How does a pair of helices hold on to a sheet where greasy and charged side chains lie close together? The target, a DUF4783 domain-containing protein from Puia dinghuensis, presents F89, V91 and F106 among lysines, arginines and acids, and a 64-residue minibinder must accommodate both kinds of chemistry. All structures and binding changes here are computed predictions, not observations.

Target: MVVLTVSFVLVSLRPPLYTVDEITNAIRVGNATELSRYLDSRVDISLPEKTDTYSKIQAEMIIRDFFATNGVQNFLIKHRSSNGGGTEFCVGVLQTRNGDYRTTLFVKQKGDRQLLQELRFQTQ

Starting binder: MNEDEEDDLEAIMFLEMLIAKIEARLRAARASPGPGAEEEVEELEELLGDVKTVLERARRRAQQ

Predicted complex (target, then binder):
């Protein structure tokens, strides 16, 4: 009796923690420093009254001020799409002491990293 | 095509595909009116606008 042991590498589809999950968690708690880890060198930031492209350092400061000024309380995901290769689009609601903001974020694969390319906050 | 151009193209193609999916869902929702169809259409239209805005900016970044 020939016993062939098939070395079966079970591809466990244990989803890794994705960059979008880390980004949305940072947004949920209003942690601009943590969020800044995922910013690209140039990132589009849209606030209700202005939209521009910022350096990573500028974007962190702008986001920190926005979070502090509004008093972030929670973030609820409404829609999320991914291509499985690191590109993701997400829309949610940022709940703050000043009211809610519809929030759009876009994450692009860049080399072996996923980086936030766009973050928008809109009054509803 | 260099690595930056490949990354830009992938992002643009992803957003274009997402738009096509949302538009297909809109056609289906409009073709089958019923309870909840109006809300679904409104949500999909808003989502479509969000994706189109991001796509426009992705195209501009690819030109820089």
């Amino acid at each position: 009796m020939v016993v062939l042991t098939v070395s079966f590498v079970l591809v466990s589809l244990r989803p890794p923690l994705y960059t979008v999950d880390e980004i949305t968690n940072a947004i949920r708690v209003g942690n601009a420093t943590e969020l800044s880890r995922y910013l690209d060198s140039r990132v589009d930031i849209s606030l209700p009254e202005k939209t521009d492209t910022y350096s990573k350092i500028q974007a962190e400061m702008i986001i920190r001020d926005f979070f502090a000024t509004n008093g972030v309380q929670n973030f609820l995901i409404k829609h999320r799409s991914s291509n499985g290769g690191g590109t993701e689009f997400c829309v949610g609601v940022l709940q703050t002491r000043n009211g809610d903001y519809r929030t759009t974020l876009f994450v692009k694969q860049k080399g072996d990293r996923q980086l936030l390319q766009e973050l928008r906050f809109q009054t509803q | 095509m260099n690595e930056d151009e490949e990354d830009d193209l992938e992002a643009i193609m992803f957003l274009e595909m997402l738009i096509a999916k949302i538009e297909a869902r809109l056609r289906a929702a409009r073709a089958s009116p019923g309870p909840g169809a109006e809300e679904e259409v409104e949500e999909l239209e808003e989502l479509l606008g969000d994706v189109k805005t991001v796509l426009e900016r992705a195209r501009r970044r690819a030109q820089q």

Each variant makes its swaps in the binder and is compared with the best design so far.

## Variant 1

Q: Binder V54, on the second helix, rests against target F89 and F106. Is V to Y at position 54 better, worse or a tie?

A: Much worse, by prediction. Tyrosine keeps both contacts, reaches target E118 and hydrogen bonds to T104, but binder T53 loses target R120. The ring probably crowds the helix. Valine stays.

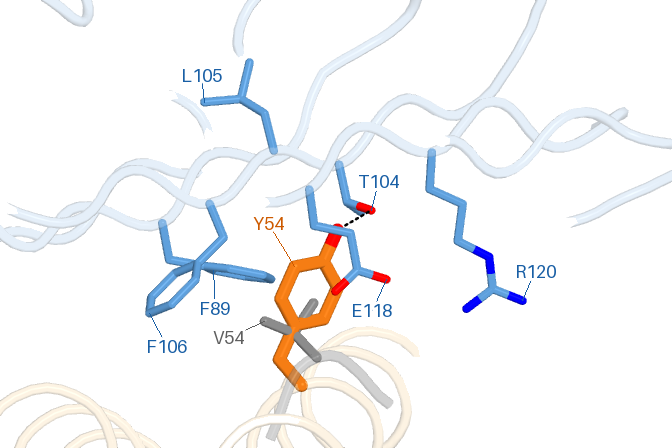
V to Y at position 54 near target F89, T104 and F106, with the old side chain gray, the new one orange and target residues blue. The close-ups each come from a single predicted structure, whose polar contacts are dashed; a bond that most other predictions lack is treated as absent in the text.

## Variant 2

Q: Binder A11, on the first helix, touches target F106 and K108. Would A to S at position 11 be a step backward?

A: No, it is a predicted step forward, and serine is kept. It touches only F106 here, so the contacts do not explain the gain, though a hydroxyl may suit the nearby lysine.

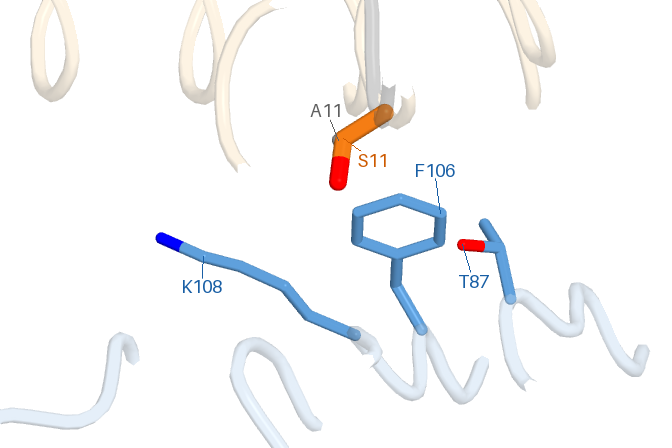
A to S at position 11, near target F106 and K108.

## Variant 3

Q: Binder D50 touches target V91 and pairs with R102, while binder R57 pairs with target E118. How does D to N at position 50, with R to E at 57, stack up?

A: Far behind in predicted binding, and the model cannot place the binder reliably. Neutralizing one salt-bridge partner and reversing the other is the likely cause. Both swaps are dropped.

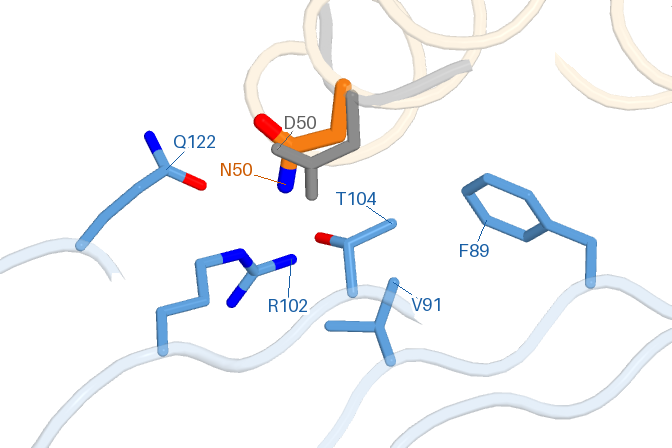
D to N at position 50, laid onto the earlier design's pose, near target V91 and R102.

## Variant 4

Q: Binder E3 has no lasting partner, D4 grazes target K110, and S11 touches target F106. Do E to D at position 3, D to T at 4 and S to H at 11 disrupt association?

A: Yes, severely in the model, so none is kept. Histidine still meets F106, and the other two have no steady contact. Binder F14 loses target E88, hinting at a shifted helix, but no single swap can be blamed.

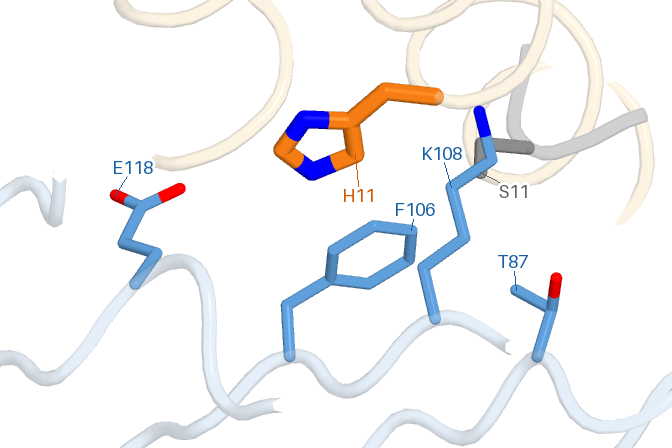
S to H at position 11, near target F106 and K108.

## Variant 5

Q: Binder L18 lies against target S81 and F89, and binder R57 pairs with target E118. Do L to Y at position 18 and R to K at 57 impair binding?

A: No, predicted binding improves, and both carry forward. Tyrosine keeps leucine's partners. Lysine keeps the salt bridge and hydrogen bonds to target S46, despite the like charge of R120 nearby. Binder D7 gains salt bridges to target K108 and K110, and binder L15 reaches target F89. The helices may seat better, through either swap or both.

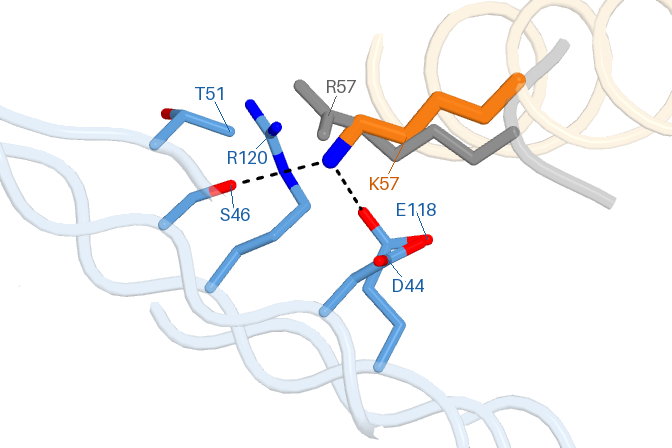
R to K at position 57, near target S46, E118 and R120.

## Variant 6

Q: Binder E10 skims target N83, T87 and K108; binder E43 bonds to target K78, H79 and R102; binder V54 meets both target phenylalanines. Could E to N at position 10, E to F at 43 and V to R at 54 weaken the interaction?

A: Yes, they likely weaken it greatly, and are discarded. Arginine pairs with target D44 and E118, but phenylalanine retains only H79, asparagine has no steady partner, and binder D7 loses its salt bridges. Lost charge pairs and bulk at 54 may both contribute.

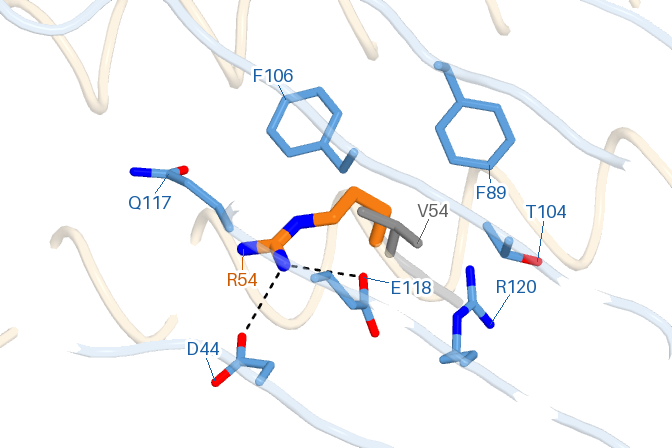
V to R at position 54, near target D44, F106 and E118.

## Variant 7

Q: Binder P33 sits in the loop, clear of the target. Is P to G at position 33 better, worse or a tie?

A: A predicted tie. Glycine is also out of contact, so the added flexibility seems to matter little. Proline stays.

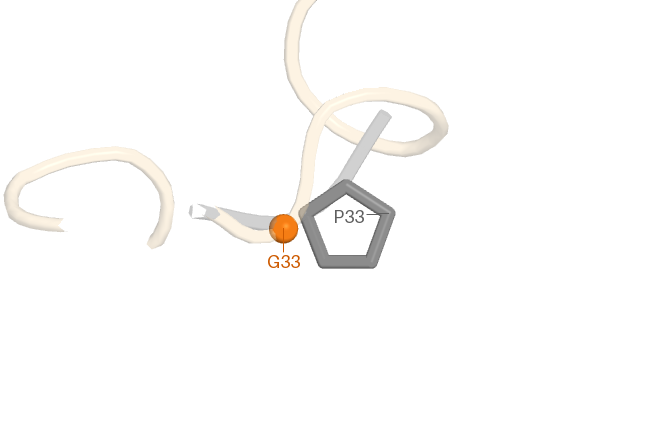
P to G at position 33, with no target residue close enough to draw.

## Variant 8

Q: Binder F14 nestles among target S81, S82, N83, T87, E88, F89 and F106, and binder L47 touches target H79 and V91. Would F to Y at position 14 and L to I at 47 be a step backward?

A: Yes, predicted binding worsens sharply, and neither is kept. Tyrosine hydrogen bonds to the S81 backbone but loses S82, E88 and F89, while isoleucine loses V91. The hydroxyl may pull the ring from its seat, though either swap could be responsible.

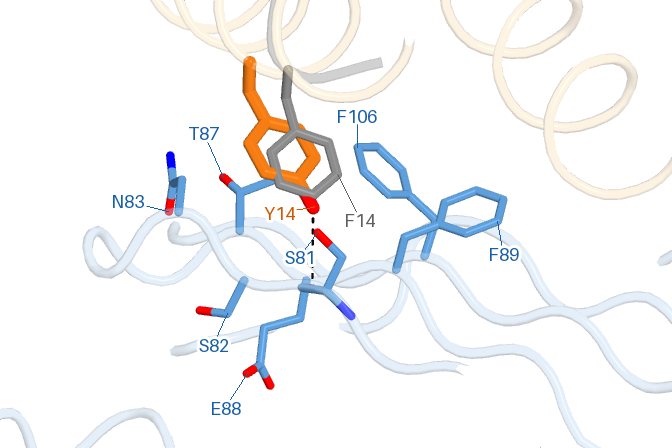
F to Y at position 14, near target S81, N83, T87 and F89.

## Variant 9

Q: Binder E10 only brushes the target, S11 now hydrogen bonds to target K108 beside F106, and binder Y18 meets target S81 and F89. How do E to Y at position 10, S to A at 11 and Y to M at 18 compare?

A: They fall far behind in the prediction and are dropped. The binder docks differently, with tyrosine on target V91 and R102, alanine on H79 and F89, and methionine on F106. Together the swaps apparently undermine the original placement.

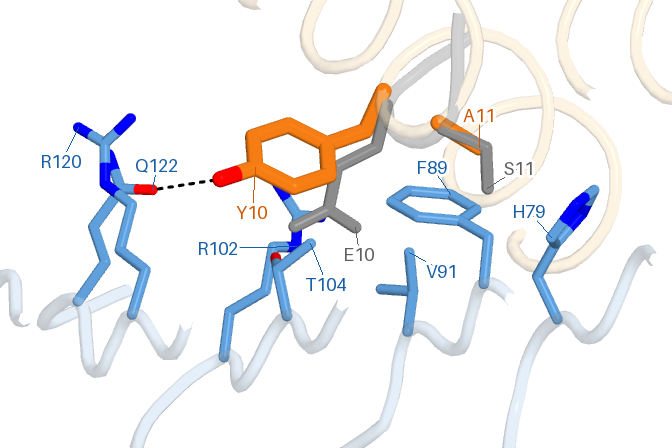
E to Y at position 10 and S to A at 11, with the old binder laid onto the new pose, near target H79, F89, V91 and R102.

## Variant 10

Q: Binder F14 and Y18 both touch target S81 and F89, with F14 reaching well beyond. Do F to L at position 14 and Y to L at 18 disrupt association?

A: Yes, the model predicts a large loss, so both rings stay. Leucine at 18 keeps its partners, but at 14 it reaches only target N83 and T87. It probably underfills that site.

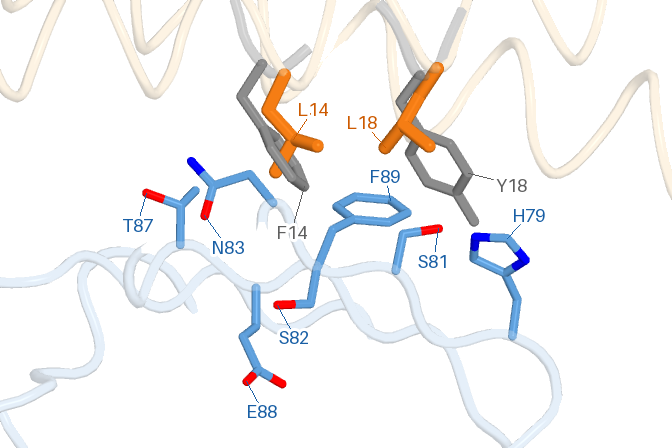
F to L at position 14 and Y to L at 18, near target S81, N83, T87 and F89.

## Variant 11

Q: Binder E43 pairs with target K78 and R102 and hydrogen bonds to H79. Does E to D at position 43 impair binding?

A: No, predicted binding is left intact. The shorter acid loses R102 but holds K78 and H79, which seems sufficient. Glutamate stays.

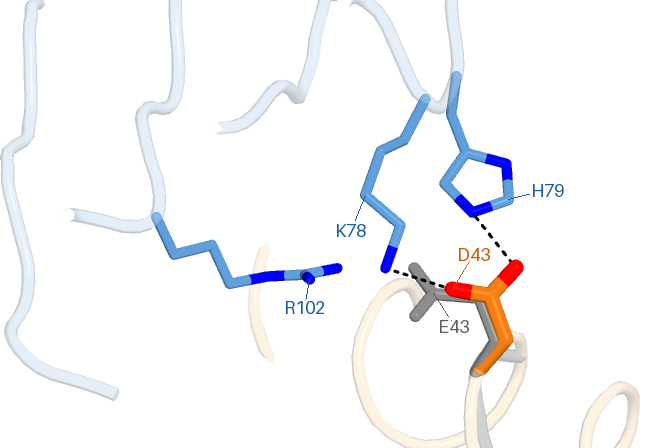
E to D at position 43, near target K78, H79 and R102.

## Variant 12

Q: Binder S11 touches target F106 and hydrogen bonds to K108. Could S to Q at position 11 weaken the interaction?

A: Unlikely; it should stay similar. Glutamine keeps F106, while binder D7 loses its lysine partners and binder R61 gains target Q117. A longer neutral, polar side chain appears tolerable, but serine remains.

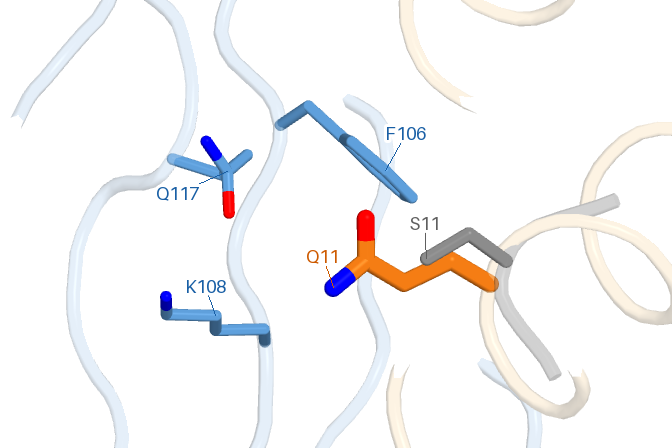
S to Q at position 11, near target F106 and K108.

## Variant 13

Q: Binder E46 pairs with target R102, binder R61 pairs with target D44, and binder V54 touches both target phenylalanines. Are E to M at position 46, V to S at 54 and R to K at 61 better, worse or a tie?

A: Better, by prediction, and all three carry forward. Methionine lies against R102 and lysine has no steady partner, so two salt bridges go. Serine keeps target F89 and hydrogen bonds to E118 and R120, while binder D50 gains a backbone hydrogen bond with R120. A small polar residue may let the helix settle closer, though serine is never tested alone.

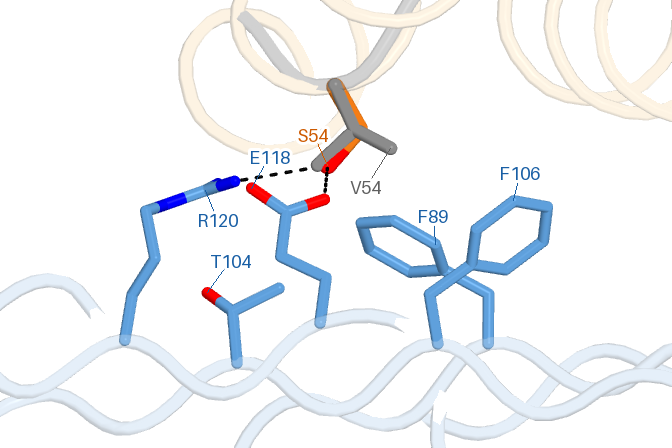
V to S at position 54, near target F89, E118 and R120.

## Variant 14

Q: Binder S11 meets target F106 and K108, and binder Y18 covers target S81 and F89. Would S to I at position 11 and Y to D at 18 be a step backward?

A: Yes, a large one in the model, and both are dropped. Isoleucine keeps the packing without the hydrogen bond. Aspartate bonds to target H79 and S81 but leaves F89. Replacing nonpolar cover with a charge is plausibly part of the cost.

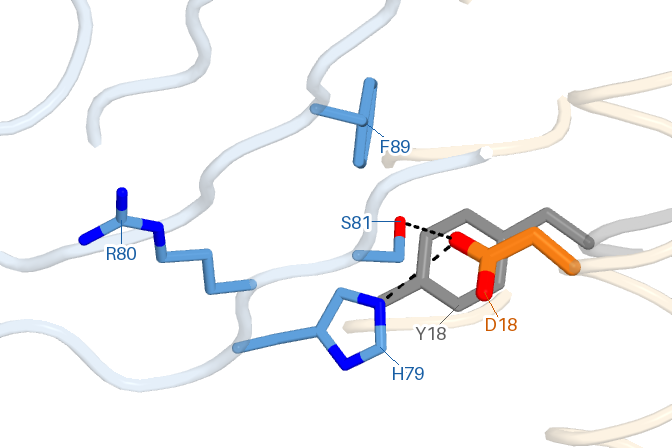
Y to D at position 18, near target H79, S81 and F89.

## Variant 15

Q: Binder S11 and F14 share target F106, and S11 hydrogen bonds to target K108. How do S to R at position 11 and F to L at 14 stack up?

A: Far behind in predicted binding, so neither stays. Arginine pairs with target D44, leucine touches only T87, F106 and K108, and binder D7 moves toward target D40 and Q117. The first helix seems to slide without its phenylalanine, perhaps helped by the new charge.

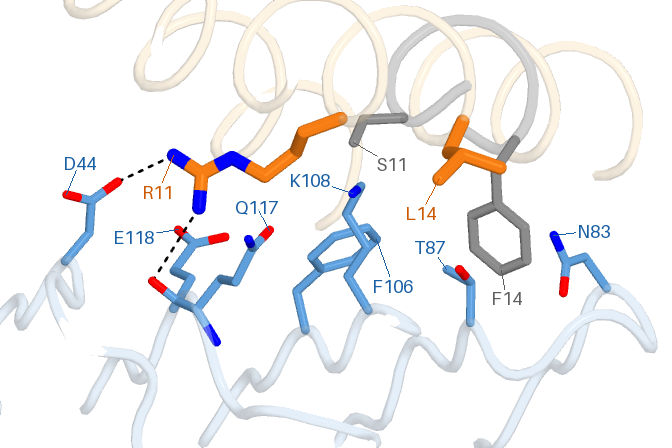
F to L at position 14 and S to R at 11, near target D44, T87, F106 and K108.

## Variant 16

Q: Binder D7 pairs with target K108 and K110, while binder D50 pairs with target R102 beside F89 and V91. Do D to Q at position 7 and D to E at 50 disrupt association?

A: No, predicted association is essentially unaffected, and the aspartates stay. Glutamine hydrogen bonds to K108 and the target's Q109 backbone, while glutamate loses F89 but still pairs with R102. Each seems an adequate substitute.

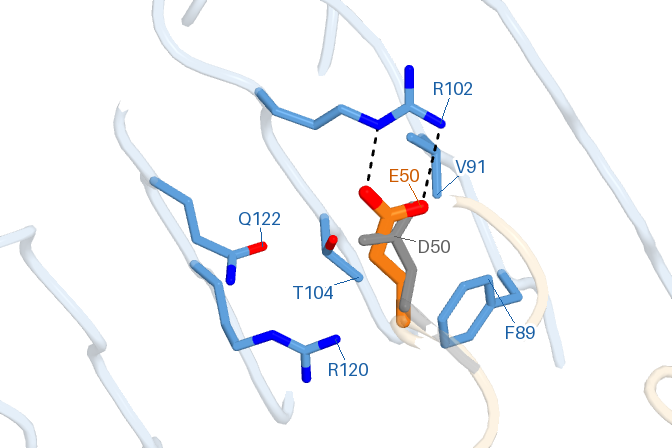
D to E at position 50, near target V91, R102 and R120.

## Variant 17

Q: Binder M46 rests on target R102. Does M to L at position 46 impair binding?

A: No, computed binding holds steady. Leucine makes the same contact, presumably offering similar nonpolar surface. Methionine stays.

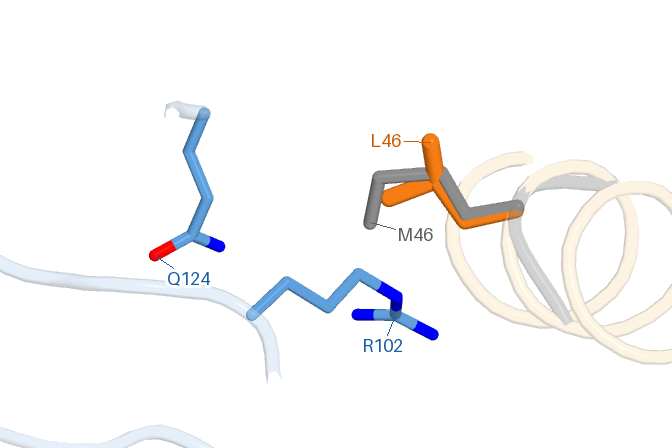
M to L at position 46, near target R102 and Q124.

## Variant 18

Q: Binder M46 touches target R102, and binder A58 has no lasting partner. Could M to K at position 46 and A to T at 58 weaken the interaction?

A: Unlikely; it should stay similar, and neither is adopted. Threonine just grazes target F106. Lysine lies against R102 despite their like charges, suggesting that its carbon chain is enough.

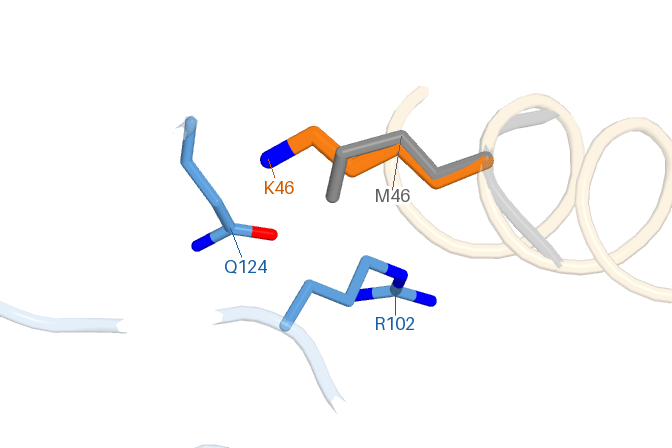
M to K at position 46, near target R102 and Q124.

## What the predictions favor

The best design overall is variant 13, predicted to bind far better than the start, with a confidently modelled interface. It carries S11, Y18, M46, S54, K57 and K61.

Final binder: MNEDEEDDLESIMFLEMYIAKIEARLRAARASPGPGAEEEVEELEMLLGDVKTSLEKARRKAQQ

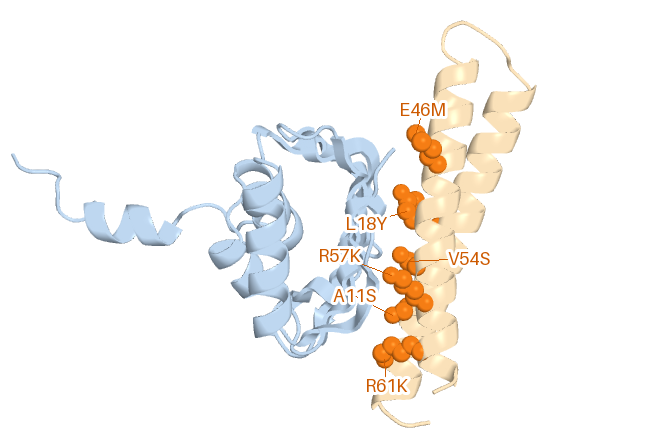
The final complex, with the target pale blue, the binder pale orange and the side chains that differ from the start as orange spheres.

At the center, the predictions favor nonpolar cover for target F89, V91 and F106. Binder F14 sits between the phenylalanines and target S81 to E88, supported by binder L15, Y18, L47 and V51. Every variant replacing F14 fares much worse, although each includes another swap.

Around that core, they favor acids at binder 43 and 50, facing target K78 and R102, and a base at 57, facing target E118. Serine suits 54, between target F89, E118 and R120, and 11, where glutamine also serves. Binder 7 can meet the target's lysines with an acid or an amide, and 46 accepts methionine, leucine or lysine.

The predictions argue against bulk at 54, a charge in place of Y18, and abandoning the salt bridges at 50 and 57 together. New polar contacts do not appear to compensate for disturbing the core.